# A helical minibinder against elongation factor P

The surface this binder covers is a patch of strands and loops where exposed aromatic side chains lie among acidic ones. It belongs to elongation factor P from a Chlamydiota bacterium, and the binder is a 67-residue miniprotein with two helices. Every structure and binding outcome described here comes from computational prediction, not from measurement.

Target sequence: MANAVDLRKGMAILHQGTPHIITEYQHVTPGNWRAYVQVTMRNVKTGSSTQARYRTSETVQVVDLESRKLQYQYRDGDGYAFMDLDDFSTHLLSSSLVGDAARYLKEGDEVGGLFHGEEPIELELPTSVILAVAATPPGFKGDSVSNLQKPATLETGYELSVPLFIKEGDRVKVDTRTGQYLGRE

Starting binder sequence: MSREERRRLKRHLRFLQDGARRVRAKIRRVRRSPGHGSRRGRRELRRLKRILRRLLAQIRKIRRKLQ

Computed backbone of the complex, before any changes:
């Protein structure tokens, strides 16, 4: 438990029964009103942003979120199996939890996982990954500048736009936040 | 079993074997450390040995599937 005045950006709190990560924090001292703390926070399960106000003396339940090292092992039915690299247990993460991160996961990759107790909340991918191009059409350069990019399918099955000079087998850097091509390695 | 399925099992087997090597290394480290005979040290060794037994059982299961 903590007083609302002690909250900081990056802390996790229990809000309406669900962990939320504080993304913005403001201590407000109006001249003719009681002081309060206004926080903007992200629901870790839904990803939605919400705002809440607390009196400065109000107590809030801080939740301890733990980052763990995981290794992706395989698909298992409706989910993805990861090995915890500390205790070597298996965590089955649902397809909804993994979501778009599947675009960037190769078997054997080490990633972070954010946990509340033993419950996985979120995967923590690096900001970029390097993936091989599995298929892409030939890049014909014409007089038109509107065709400076083409589709490419990466080894994970993810399809994105790449420059025309990219060939099958090239390794490309991809932004895991936007899904966009960042460069050739 | 398909060729693709067999390749997946072989990759999974390699990952489990790497995990077992890491656990064995942790066991050796604990045994070499000061206080390995303490209550805490003995508890950690029991934990690591349970983990190792579980990994070895998983490895045996996959090896049977590959036979």

Each mutant is built on the best design so far and compared with it. Residues belong to the binder unless identified as the target's.

## The first helix

What does histidine in place of Phe15 do? This mutant is expected to be a weaker binder. Phe15 rests against the target's Gln71, Glu107 and Gly108, whereas with histidine the binder cannot be placed reliably. The smaller, more polar ring probably covers this patch less well.

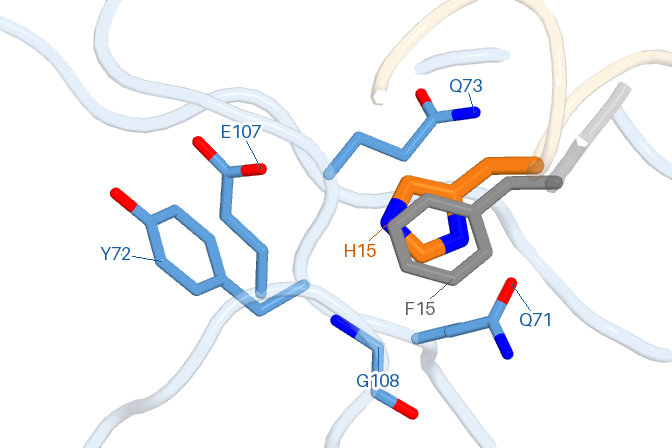
Histidine in place of Phe15 near the target's Gln71, Glu107 and Gly108, with the old side chain gray, the new one orange and target residues blue. The close-ups each come from a single predicted structure, whose polar contacts are dashed; some don't hold up in repeat predictions, and the text doesn't count them.

How does the binder fare with methionine in place of Arg11, phenylalanine in place of Leu16, leucine in place of Arg22 and glutamate in place of Lys26? Weaker binding is predicted, with no dependable bound arrangement. Arg11, Arg22 and Lys26 form salt bridges with the target's Glu107, Glu110 and Asp86, respectively. Losing all three is a plausible cause, though no mutation is isolated.

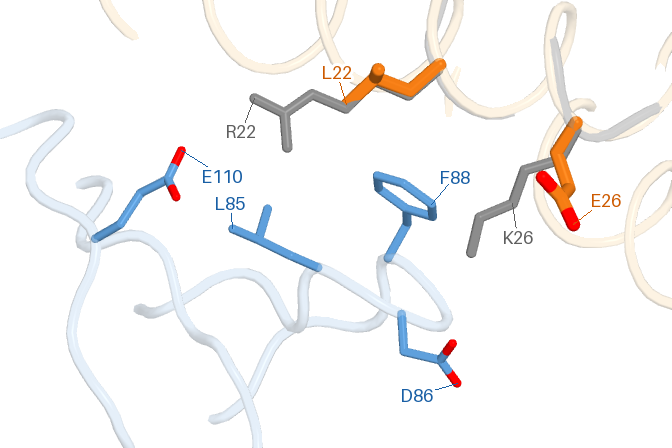
Leucine in place of Arg22 and glutamate in place of Lys26, overlaid on the earlier pose near the target's Asp86, Phe88 and Glu110.

What about glutamate in place of Arg3? The result is expected to be a stronger binder, and the mutation is carried forward. Neither side chain makes steady contact with the target, so the contacts do not explain the gain.

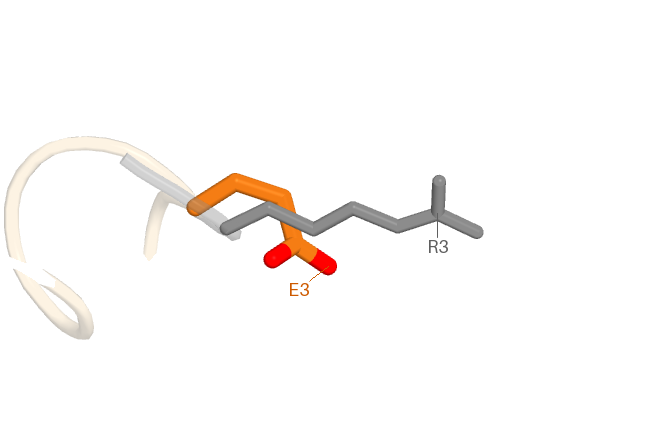
Glutamate in place of Arg3, with the old binder overlaid on the new pose.

What happens with glutamine in place of Leu16? Binding is expected to weaken. Leucine only grazes the target's Met83, yet the mutant's placement becomes uncertain. A nonpolar side chain here may support the interface or the binder's own fold.

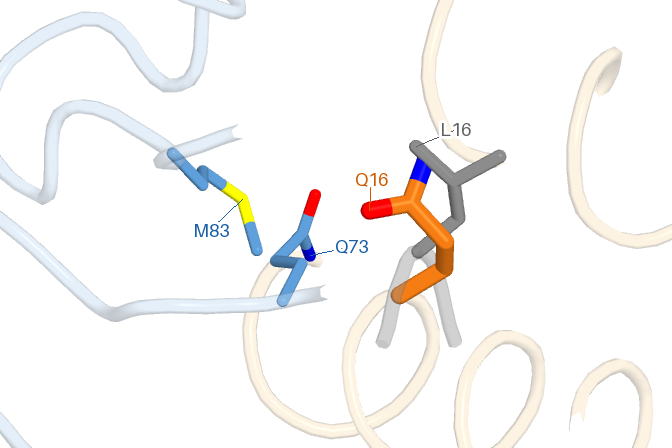
Glutamine in place of Leu16 near the target's Gln73 and Met83.

What comes of tyrosine in place of Arg11 together with histidine in place of Phe15? A far weaker binder is expected, without a reliable pose. Arg11 lies against the target's Glu107 and pairs with its charge, which neutral tyrosine cannot do. That loss may compound the cost seen earlier for histidine alone.

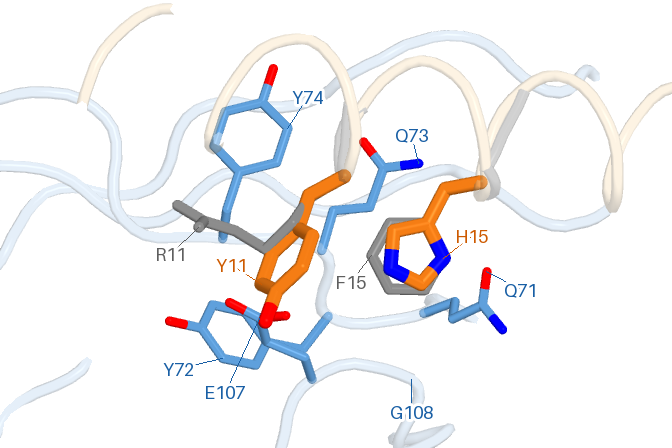
Tyrosine in place of Arg11 and histidine in place of Phe15, overlaid on the earlier pose near the target's Gln73, Tyr74 and Glu107.

## Around the target's Phe88 and Gly108

How do leucine in place of Phe15 and methionine in place of Lys26 work together? The pair is expected to give a weaker binder. Leucine keeps contact with the target's Gln73 and Gly108 but loses its Gln71 and Glu107. Methionine trades lysine's hydrogen bond to the backbone of the target's Leu85 for packing against the target's Phe88. Either change could contribute.

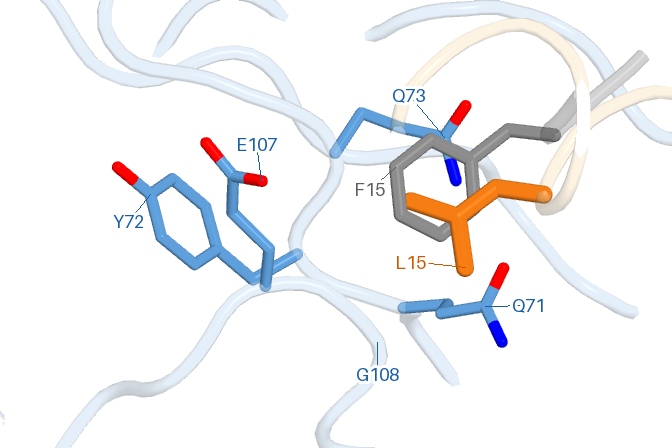
Leucine in place of Phe15 near the target's Gln71, Gln73, Glu107 and Gly108.

What follows from tyrosine in place of Phe15, serine in place of Gly19, methionine in place of Arg47 and valine in place of Ile51? Predicted binding is much weaker, and no clear pose emerges. On the second helix, Arg47 makes a salt bridge and a backbone hydrogen bond with the target's Asp86, while Ile51 leans on the target's Asp87 and Phe88. Removing that charge, shortening the isoleucine and adding hydroxyl groups to the first helix's contact face may all play a part.

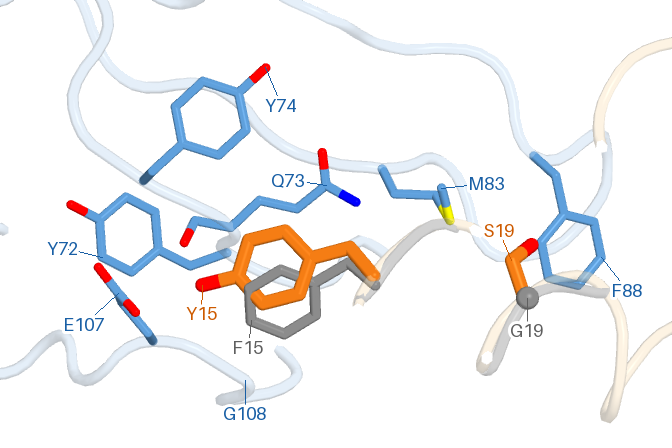
Tyrosine in place of Phe15 and serine in place of Gly19, overlaid on the earlier pose near the target's Gln73, Met83 and Phe88.

What is the effect of isoleucine in place of Val23? This mutant is expected to be a far weaker binder. Valine sits against the target's Phe88, and with just one more carbon the complex is no longer modelled with confidence. The space beside the ring is probably tight.

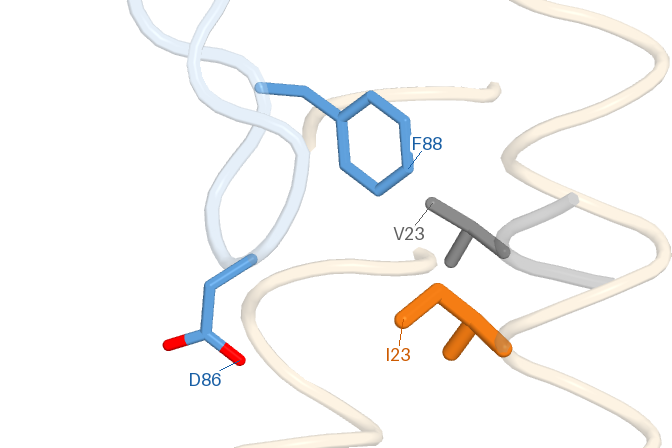
Isoleucine in place of Val23 near the target's Asp86 and Phe88.

What about glutamine in place of Arg8, alanine in place of Arg14 and leucine in place of Phe15? A stronger binder is expected, and all three mutations stay. Arg8 only brushes the target's Arg75, while glutamine also lightly meets the target's Tyr74 and Glu107. Position 14 has no steady contact either way. Leucine now packs against the target's Glu107 as well as its Gln73 and Gly108. Since it also appears in a losing mutant, its value seems to depend on the accompanying mutations.

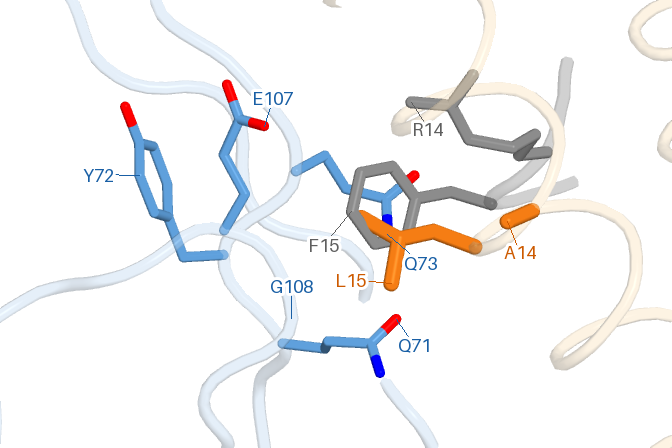
Alanine in place of Arg14 and leucine in place of Phe15, with the target's Gln73, Glu107 and Gly108.

What do alanine in place of Gly19 and methionine in place of Lys26 bring? Binding is expected to strengthen, so both are kept. Glycine scarcely reaches the target's Met83 and Phe88, whereas alanine's methyl group settles against both. Methionine retains lysine's contact with that ring but gives up a salt bridge to the target's Asp86, and Arg22 comes off the ring. Better nonpolar filling may outweigh these losses, though neither mutation is tested alone.

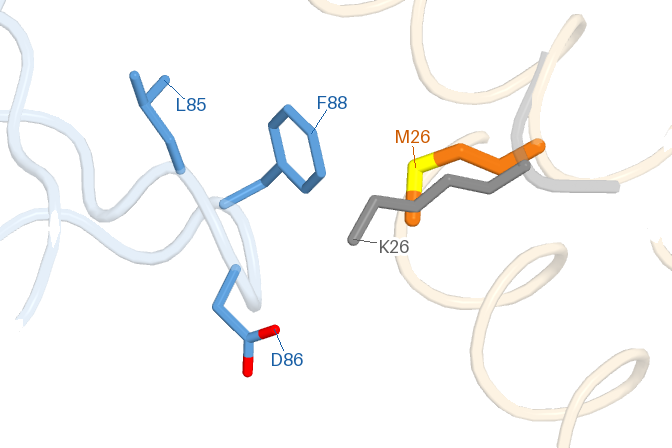
Methionine in place of Lys26 near the target's Leu85, Asp86 and Phe88.

## Arginines facing the target

How does aspartate in place of Arg22 fare? The mutant is expected to be a much weaker binder. Arginine forms a salt bridge with the target's Glu110, and aspartate leaves no trustworthy pose. A short acid probably replaces that attraction with repulsion.

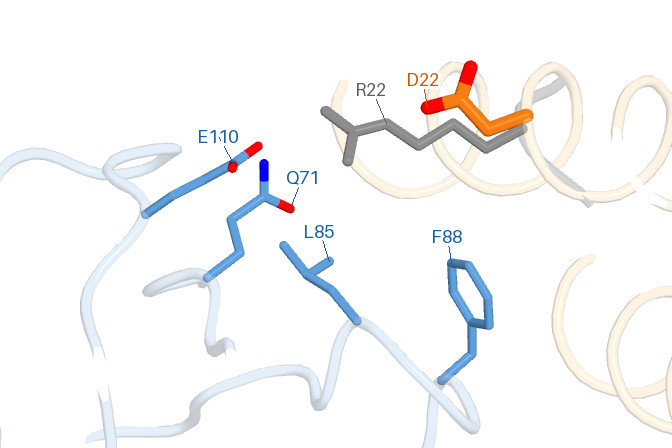
Aspartate in place of Arg22, overlaid on the earlier pose near the target's Phe88 and Glu110.

And methionine in place of Arg54? A weaker binder is predicted. From the second helix, arginine donates hydrogen bonds to the backbone of the target's Asp87 and Phe88. Methionine's side chain cannot donate these and finds no lasting contact, which likely explains the decline.

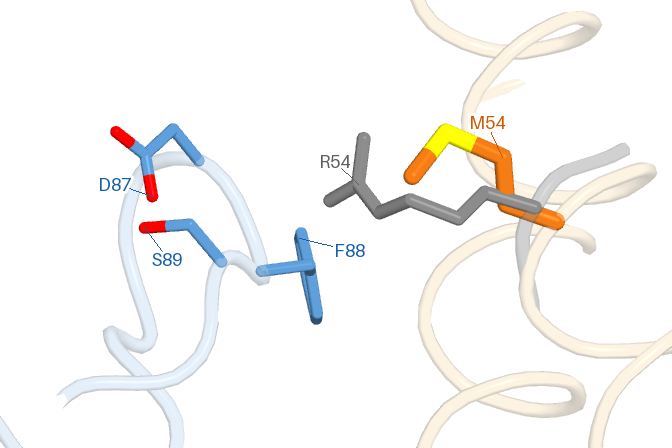
Methionine in place of Arg54 near the target's Asp87, Phe88 and Ser89.

## Along both helices

What happens with glutamate in place of Arg7, alanine in place of Arg40, valine in place of Ile62 and glutamate in place of Arg63? This is expected to be a stronger binder and becomes the best design so far. None of these positions steadily touches the target before or after, so contacts offer no explanation. Less crowding of positive charge may help the arginine-rich helices.

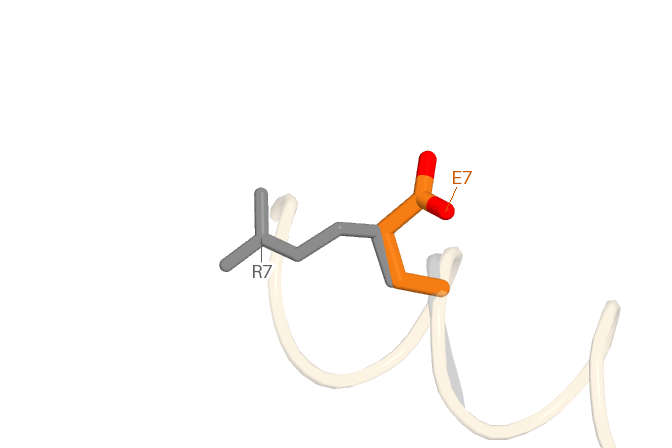
Glutamate in place of Arg7 on the binder.

What results from valine in place of Arg11, methionine in place of Leu15, and asparagine in place of both Leu16 and Ile51? Far weaker binding is expected, with the binder's position unresolved. The salt bridge to the target's Glu107 is removed, and polar amides replace nonpolar side chains near the target's Met83 and Phe88. Both changes plausibly hurt, while methionine's share is unknown.

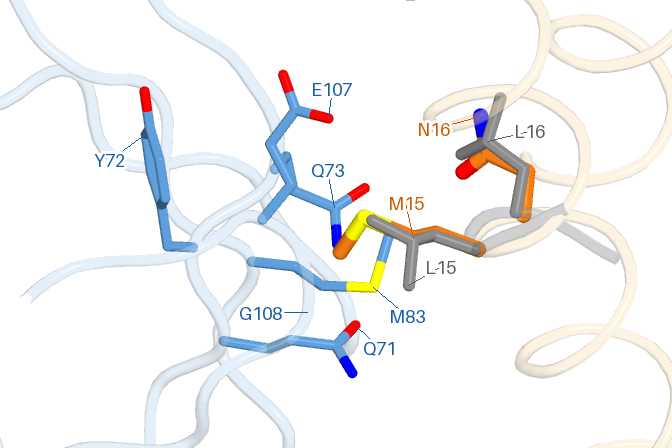
Methionine in place of Leu15 and asparagine in place of Leu16, overlaid on the earlier pose near the target's Gln73, Met83 and Glu107.

How about glutamate in place of Arg11, arginine in place of Leu15 and glycine in place of Ala19? Together they are expected to make a much weaker binder, with no convincing pose. Glutamate may repel the target's Glu107, arginine puts a charge where leucine packs, and glycine removes the methyl group that meets the target's Met83 and Phe88. Their effects cannot be separated.

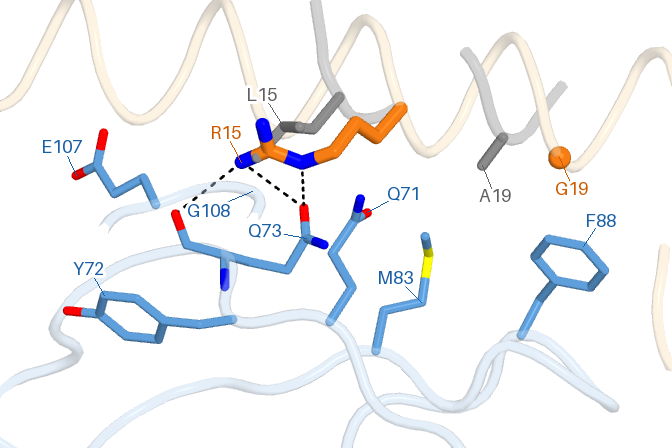
Arginine in place of Leu15 and glycine in place of Ala19 near the target's Met83, Phe88 and Glu107.

What do methionine in place of Gln8 and valine in place of Arg47 do? The prediction is a far weaker binder. Methionine keeps only glutamine's faint contact with the target's Glu107, and valine loses arginine's light touch on the target's Asp86 and Asp87. Leu55 also parts from the target's Phe88, suggesting a shift that extends beyond the mutated positions.

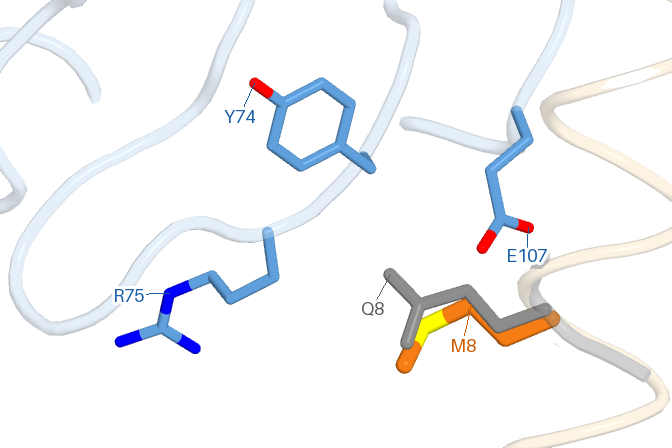
Methionine in place of Gln8 near the target's Tyr74, Arg75 and Glu107.

## The whole interface

The best design overall carries Glu3, Glu7, Gln8, Ala14, Leu15, Ala19, Met26, Ala40, Val62 and Glu63. It is expected to be a far stronger binder than the starting design, and its interface is confidently modelled.

Final binder sequence: MSEEEREQLKRHLALLQDAARRVRAMIRRVRRSPGHGSRAGRRELRRLKRILRRLLAQIRKVERKLQ

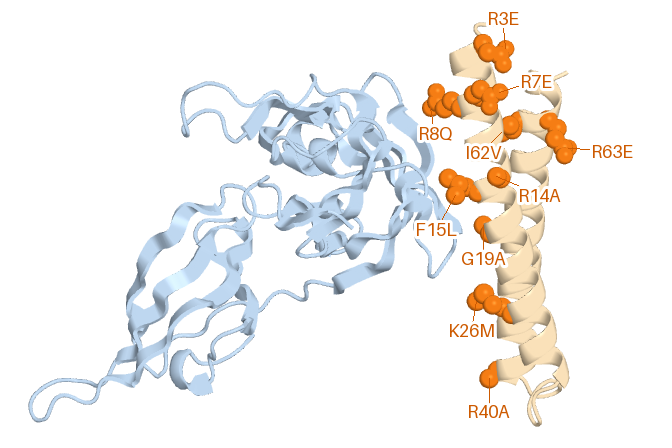
The final complex, with the target pale blue, the binder pale orange and side chains that differ from the start as orange spheres.

The predictions favor a close nonpolar fit around the target's Phe88, supplied by Ala19, Val23, Met26, Ile51 and Leu55. Nearby, they favor leucine or phenylalanine at position 15 over the target's Gly108, with Leu16 alongside. His12 lies against the target's Gln73 and Tyr74 but is never varied. Arginines supply the polar links: Arg11 to the target's Glu107, Arg22 to its Glu110, and Arg54 to its backbone at Asp87 and Phe88.

The predictions argue against polar replacements at positions 15 and 16, extra bulk at 23, and acids facing the target's acids. Both mutants lacking Arg47 also fare badly, though each carries other changes. Positive charge appears best retained at these interface arginines and trimmed where it makes no steady contact.